# Side-chain substitutions in a minibinder against the Vps36 GLUE domain

The target was the N-terminal GLUE domain of Drosophila melanogaster vacuolar protein-sorting-associated protein 36 (Vps36): MNRFAYVEARLSPNESFVSRDNRVKIYDGDQKTDFEDGEVVLTTHRLFWGRPGEIARAAVTLCLPLSYVISVSEETTASNFFGRKTRIIMHLHP

The starting design was a helical minibinder of 92 residues: MKKEEKEILNKIVDKIEEEAEKYFDKGKKSKNFDYKKMEKVYNDIIDLEYELGLISKKEYERLLKLRKRSIGFSEFGKKLMEVLEKNYGKKN

Computed backbone of the complex, before any changes:
Amino acid sequence: MNRFAYVEARLSPNESFVSRDNRVKIYDGDQKTDFEDGEVVLTTHRLFWGRPGEIARAAVTLCLPLSYVISVSEETTASNFFGRKTRIIMHLHP
Amino acid sequence: MKKEEKEILNKIVDKIEEEAEKYFDKGKKSKNFDYKKMEKVYNDIIDLEYELGLISKKEYERLLKLRKRSIGFSEFGKKLMEVLEKNYGKKN
Repeated sequence: MNRFAYVEARLSPNESFVSRDNRVKIYDGDQKTDFEDGEVVLTTHRLFWGRPGEIARAAVTLCLPLSYVISVSEETTASNFFGRKTRIIMHLHP
Repeated sequence: MKKEEKEILNKIVDKIEEEAEKYFDKGKKSKNFDYKKMEKVYNDIIDLEYELGLISKKEYERLLKLRKRSIGFSEFGKKLMEVLEKNYGKKN
């Protein structure tokens, strides 16, 4: 979590939208956080997490620059087979 | 089917799903985790829900599409890995 910062959810001039998802929870390792049932937006440069509607309104939301990501892995959870959740594990620079 | 009977059946299926999730989540730390067995168990649970009348035919078909696409893969995760590779030199 120490690489996430609060920034306005506005794209920079050379930054483009890539993908989005909803009903996203953030965990810090195995620890639950207060960031539940949010939306994520992936851009060419950053990953945003906001409560419903916050990113669309360009509110101040959580943001992770992709340059801090060392590696990504994805696990299939039991909930994924019911269309409930995907689990993405990002390893971030200290 | 009566409302009370549907509620009982939903609780039973929810418990089965909960126990299956505990069992498989404990095993995910293993390099040799059997994702095909996990897939079979959850496919059987969804089939059971349909057979018991707990989900509509439309919902059943939706869940079947998700299972076929989502085993070991998500569209968001794929896009994330693509961006990291193309823009930041990370390898898959």

The site on the target lay largely on β-strands, with a hydrophobic surface that included L42, V72 and I88 and extended to L66 in a helix. The target also offered a polar stretch from S19 to R23, and a loop carrying N80, F81, F82 and R84. All structures and outcomes here were computed, and none was measured.

Each mutant was compared with the baseline, meaning the best design up to that point. Substitutions always refer to the binder.

## E17K, M38I and S74L

Together, E17K, M38I and S74L made a far better predicted binder and became the baseline. The starting design could not be placed reliably on the target, whereas this mutant gathered around the target's aromatic loop. K17 in helix 1 lay against target F82, I38 in helix 2 against target F81, and L74 in helix 3 against target F81 and T86. Replacing a small polar serine with leucine plausibly gave the target's F81 ring a better surface to rest on, but the effects of the three substitutions could not be separated.

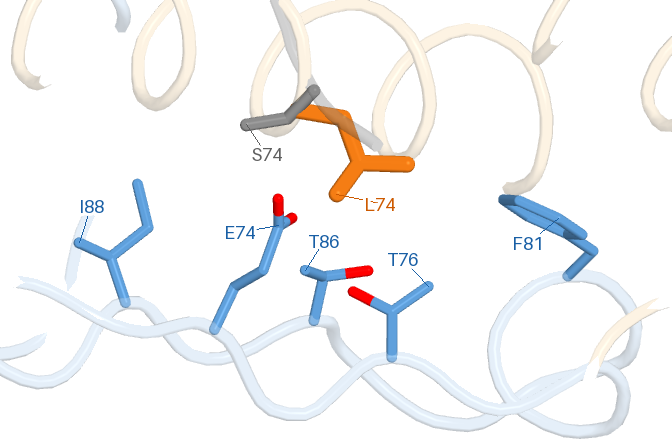
S74L is shown with the old side chain in gray, the new one in orange, and target residues including F81, T86 and I88 in blue. Each close-up shows one of several predicted models, with close polar atoms joined by dashes; some don't hold up in repeat predictions, and the text doesn't count them.

## L80V

Computed binding was essentially unchanged by L80V, so leucine stayed. From helix 3, leucine had reached target L42, V72 and M90, and the shorter valine lost only V72. Elsewhere, several binder residues let go of target F82 while new contacts formed with target T76, F81 and R84. The position seemed to tolerate a smaller hydrophobic side chain.

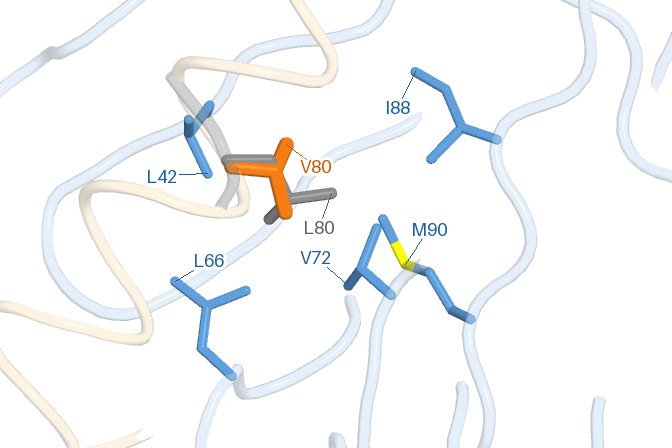
L80V is shown among target L42, V72 and M90.

## R67V

Predicted affinity increased with R67V, which was carried forward. The arginine in helix 3 had only grazed target F81, while valine sat properly against it. A compact nonpolar side chain probably suited the phenyl ring better than a long, flexible one ending in a charge.

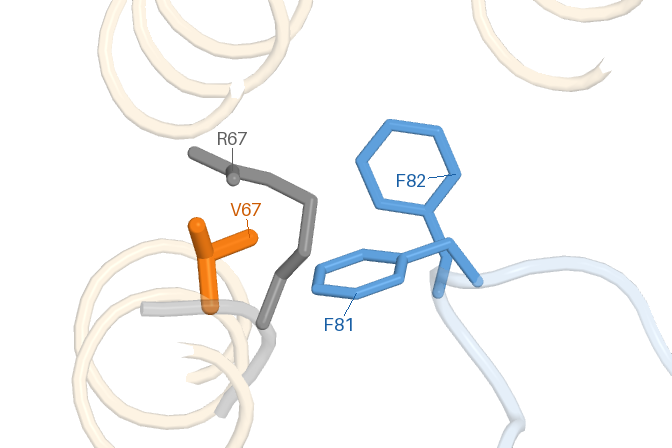
R67V is shown beside target F81 and F82.

## L84M

The L84M mutant was expected to bind about as well as the baseline and was not kept. Leucine, late in helix 3, had touched target L66, V69 and V72, and methionine retained L66 and V69. Binder K90 picked up target I70, while binder F73 lost target V24. This looked like an even exchange between hydrophobic residues of similar size.

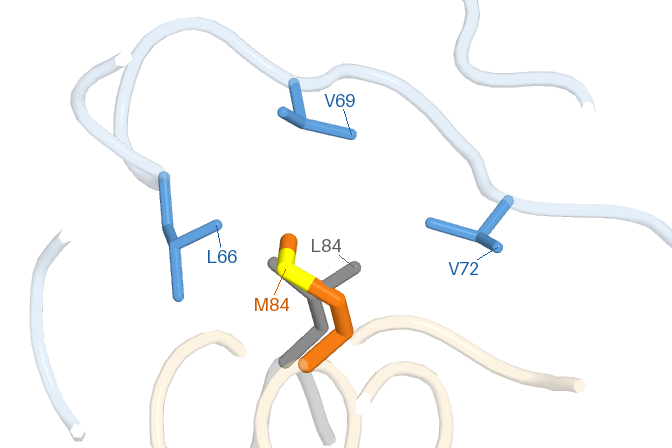
L84M is shown with target L66, V69 and V72.

## K17I and S70K

Combining K17I with S70K raised predicted affinity slightly, and both entered the baseline. Binder position 17 gave up target F82 and had no consistent partner. Position 70 in helix 3 went the other way: serine had made no lasting contact, but lysine lay along target F81 and F82 and hydrogen-bonded to the backbone of target R84. Binder K28 also gained a salt bridge to target E74.

Lysine can cover aromatic rings with its methylenes while its amine reaches a carbonyl. That may have outweighed the lost contact at position 17, although neither substitution was tested alone.

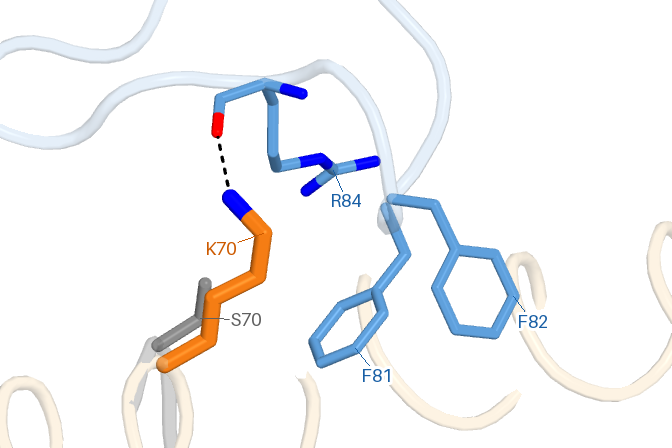
S70K is shown next to target F81, F82 and R84.

## K90I

K90I gave a better predicted binder and was retained. In the binder's C-terminal loop, lysine had contacted target V69 and hydrogen-bonded to its backbone. Isoleucine gave up that bond but spread across target V69, I70 and S71. Binder M81 also reached target E74, and binder L80 lost target M90. The broader packing was probably worth more than a hydrogen bond for which water could compete.

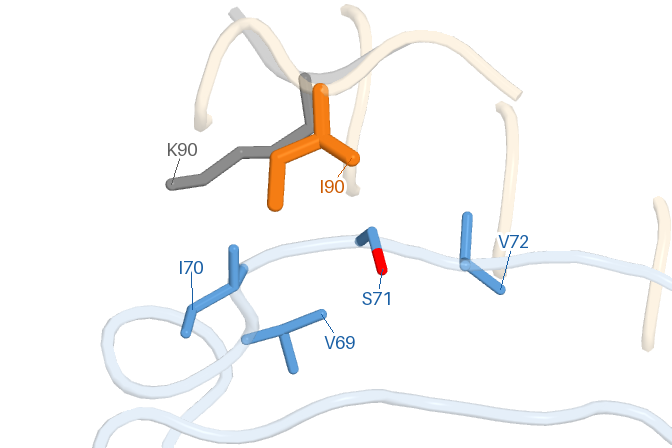
K90I is shown alongside target V69, I70 and S71.

## K28H, G77L and V83Q

Computed binding went down when K28H, G77L and V83Q were made together, and the baseline stood. Lysine 28 in helix 1 had formed a salt bridge with target E74 and a hydrogen bond with target T76. Histidine lost these, though it also removed a positive charge from beside target R84. In helix 3, L77 added packing against target E74 and I88, where glycine had only brushed I88, and Q83 kept target T44 but lost target V18. The missing salt bridge, the polar glutamine or crowding by leucine could each have contributed.

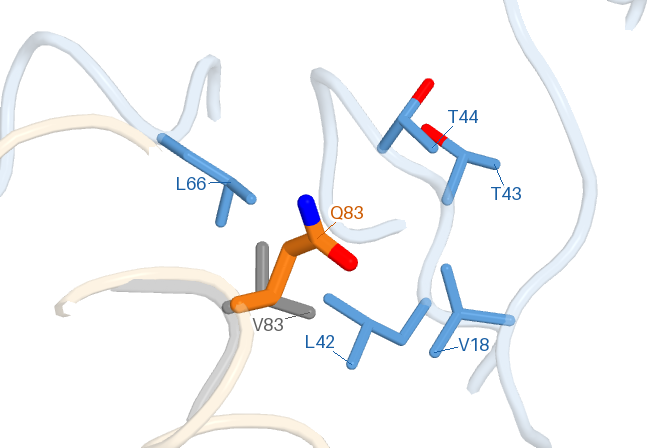
V83Q is shown with target V18, L42 and T44.

## E21D

With E21D, predicted affinity increased greatly, making this the new baseline. Glutamate in helix 1 had contacted target N80 and F81 and hydrogen-bonded to the F81 backbone. Aspartate lost the F81 packing, kept the rest and added a salt bridge to target R84. Around it, binder I17 now met target N80 and F82, and binder K70 gained a hydrogen bond to the target F81 backbone, although some packing was lost elsewhere.

The charge was the same, so the likely explanation was geometric. With one methylene fewer, the residue could apparently engage the loop's backbone and its arginine at once.

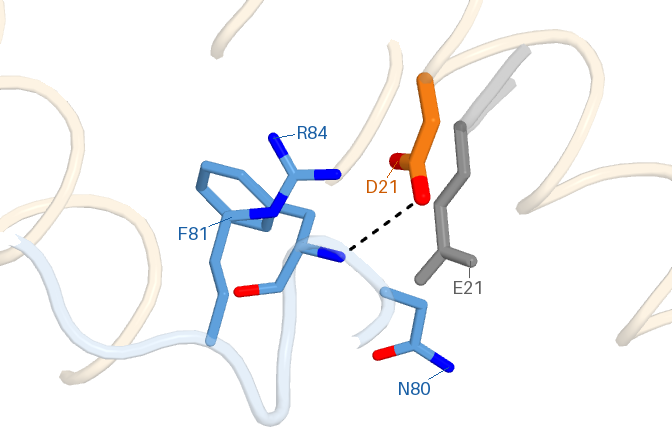
E21D is shown against target N80, F81 and R84.

## K79W

K79W made little difference to computed binding and was left behind. Lysine in helix 3 had rested on target S19, and tryptophan extended that contact to target V18, while binder F73 regained target V24. The contacts did not explain why the extra packing brought no benefit.

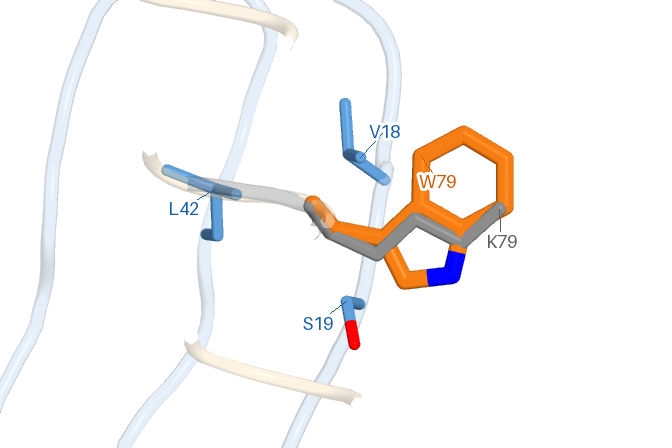
K79W is shown near target V18, S19 and L42.

## D25Q

The D25Q mutant was a poorer predicted binder, so aspartate remained. One helical turn from binder D21, D25 had made its own salt bridge to target R84, which the neutral glutamine scarcely reached. Binder D21 also lost target N80, and binder K70 lost its bond to the target F81 backbone. New contacts with target N22, V72 and S73 did not compensate, suggesting that the negative charge helped hold the target's loop in place.

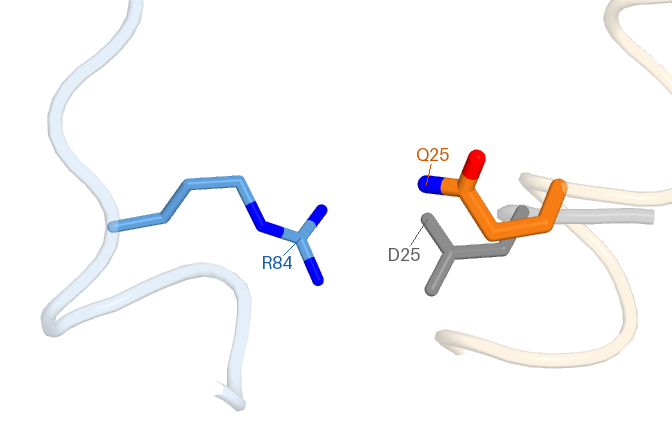
D25Q is shown with target R84.

## K70S and I90K

Restoring two starting residues through K70S and I90K decreased predicted affinity, and neither was adopted. Serine still touched target F81 but lost F82 and the hydrogen bonds to that loop's backbone. Lysine 90 bonded to the backbone of target S67 and V69 but left target I70 and S71. Binder R69 also lost its polar links to target D21 and N22. The result agreed with the earlier preference for isoleucine at position 90, though the share due to position 70 remained uncertain.

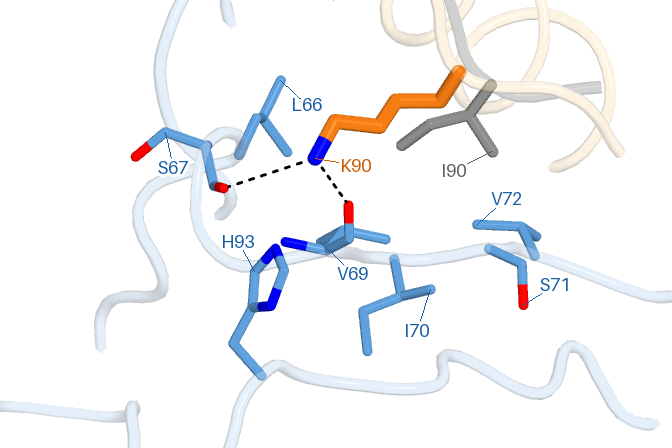
I90K is shown with target S67, V69, I70 and S71.

## I38M, L63K and R69E

The mutant carrying I38M, L63K and R69E was a comparable predicted binder, leaving the baseline as it was. Neither residue at binder position 38 had a persistent target contact by this stage, and K63 leaned on target F82, which leucine had hardly reached. Binder R69 had formed a salt bridge with target D21 and a hydrogen bond to the target N22 backbone, whereas glutamate paired with target R23. Since this stretch of the target offered both charges, either sign could apparently find a partner.

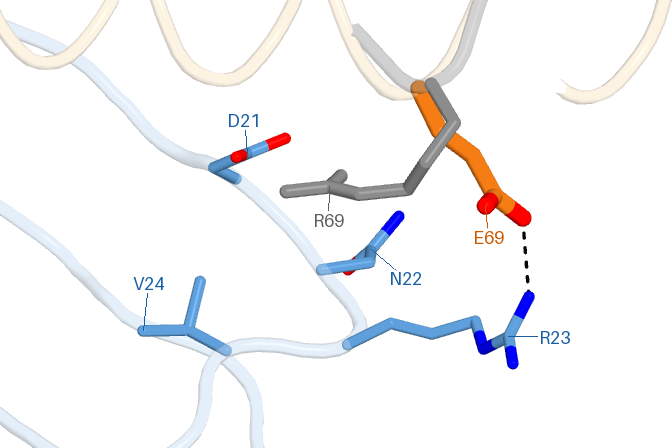
R69E is shown beside target D21, N22 and R23.

## Y88L

Predicted affinity held roughly level with Y88L, which was not taken forward. At the end of helix 3, leucine preserved tyrosine's packing against target L66 and S67 but could not hydrogen-bond to the target T44 backbone. That bond therefore seemed dispensable as long as the surface stayed covered.

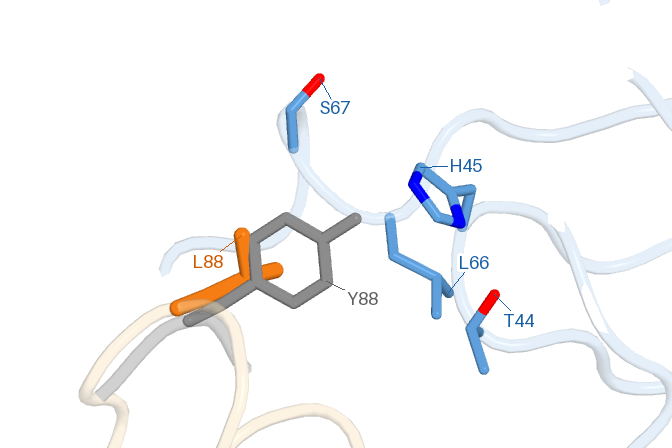
Y88L is shown with target T44, L66 and S67.

## F73Y

F73Y left computed binding about where it had been, and phenylalanine was kept. Both rings lay against target T86 and I88, and tyrosine added a hydrogen bond to the I88 backbone. A hydroxyl must shed water to make such a bond, which may have cancelled the gain.

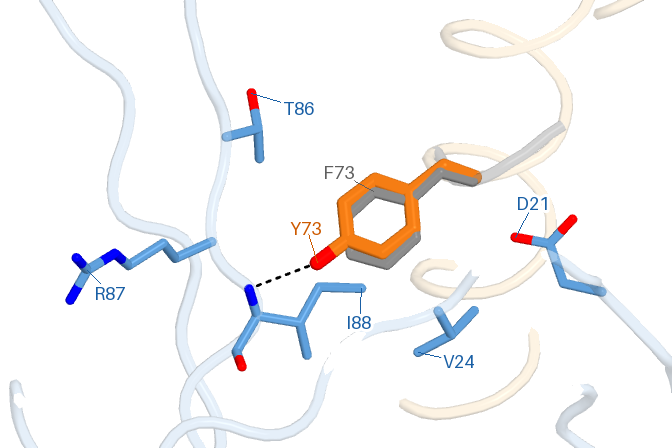
F73Y is shown near target V24, T86 and I88.

## D21L

The D21L mutant was expected to be a far weaker binder and was discarded. Leucine contacted target N80, F81 and R84, but the backbone hydrogen bond and the salt bridge were gone. Binder I17 also lost target N80, and binder K70 lost its bond to the target F81 backbone. Extra hydrophobic contacts with target F82 and V24 did not make up the difference. Together with E21D, this argued that the position needed a precisely placed carboxylate, for which a nonpolar group of similar shape was no substitute.

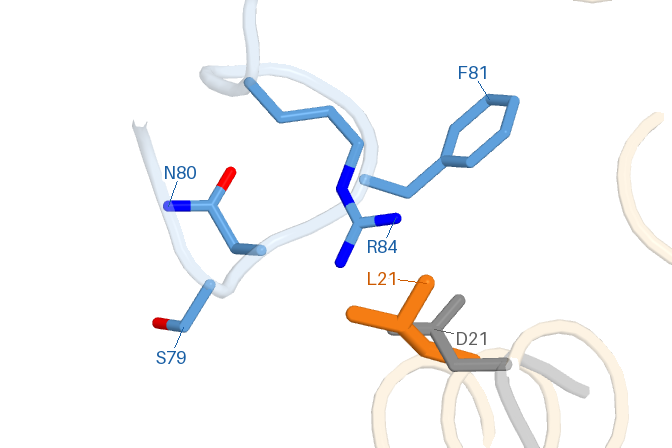
D21L is shown against target N80, F81 and R84.

## R69L, M81T and L84Y

R69L, M81T and L84Y together produced no clear change in predicted affinity and were not kept. L69 stayed against target R23 without arginine's polar bonds, and T81 only skimmed target V72, where methionine had spanned V72 to E74. Y84 traded target L66 for S71 and hydrogen-bonded to the backbone of target V69 and I70. Meanwhile binder I90 lost its hold on target V69 to S71. Tyrosine may have taken over that surface, with gains and losses roughly balancing.

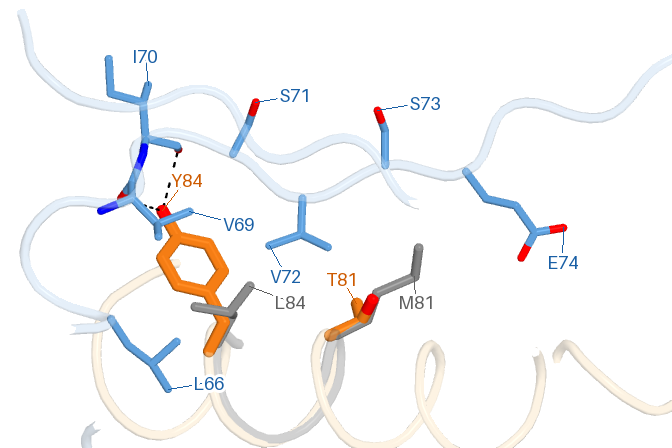
L84Y and M81T are shown with target L66 and the stretch from V69 to E74.

## The best design

The best design was the baseline established by E21D: MKKEEKEILNKIVDKIIEEADKYFDKGKKSKNFDYKKIEKVYNDIIDLEYELGLISKKEYERLLKLVKRKIGFLEFGKKLMEVLEKNYGIKN

Relative to the start, it carried E17I, E21D, M38I, R67V, S70K, S74L and K90I. It was a far better predicted binder, with a confidently modelled interface.

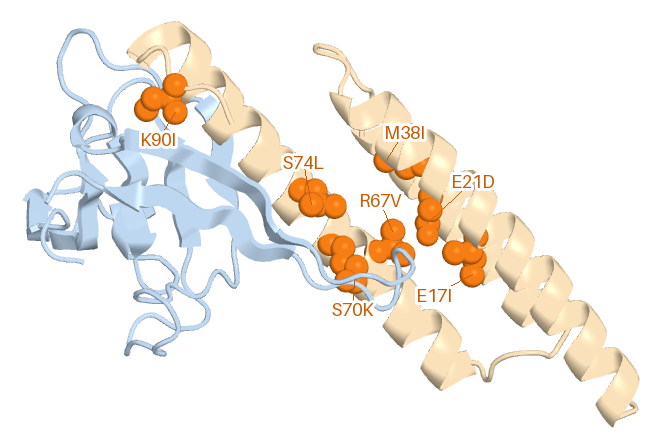
The whole final complex is shown with the target in pale blue, the binder in pale orange, and side chains that differ from the start as orange spheres.

## What this target wants from a binder

The predictions favored a binder that met the target's N80 to R84 loop with both charge and hydrophobic cover. Aspartates at binder positions 21 and 25 paired with target R84, and length mattered greatly at 21. Target F81 and F82 were enclosed by binder I17, F24, Y42, I46, V67 and I71, with valine preferred to arginine at 67. Binder K70 combined packing with backbone hydrogen bonds, K28 paired with target E74, and L74 covered target T86, although none of these three was tested alone.

Across the target's strands and adjoining helix, the favored design presented a hydrophobic face made of binder F73, F76, L80, M81, V83, L84 and Y88, ending with isoleucine in preference to lysine at 90. The hydrophobic replacements tried singly at 73, 80, 84 and 88 were tolerated, and position 69 appeared permissive within combined substitutions.

The clearest changes to avoid were removing the charge at binder position 21 or 25 and lengthening the acid at 21. The combination of K28H, G77L and V83Q was also disfavored. More bulk at 79 or an extra hydrogen bond at 73 did not by itself increase predicted affinity.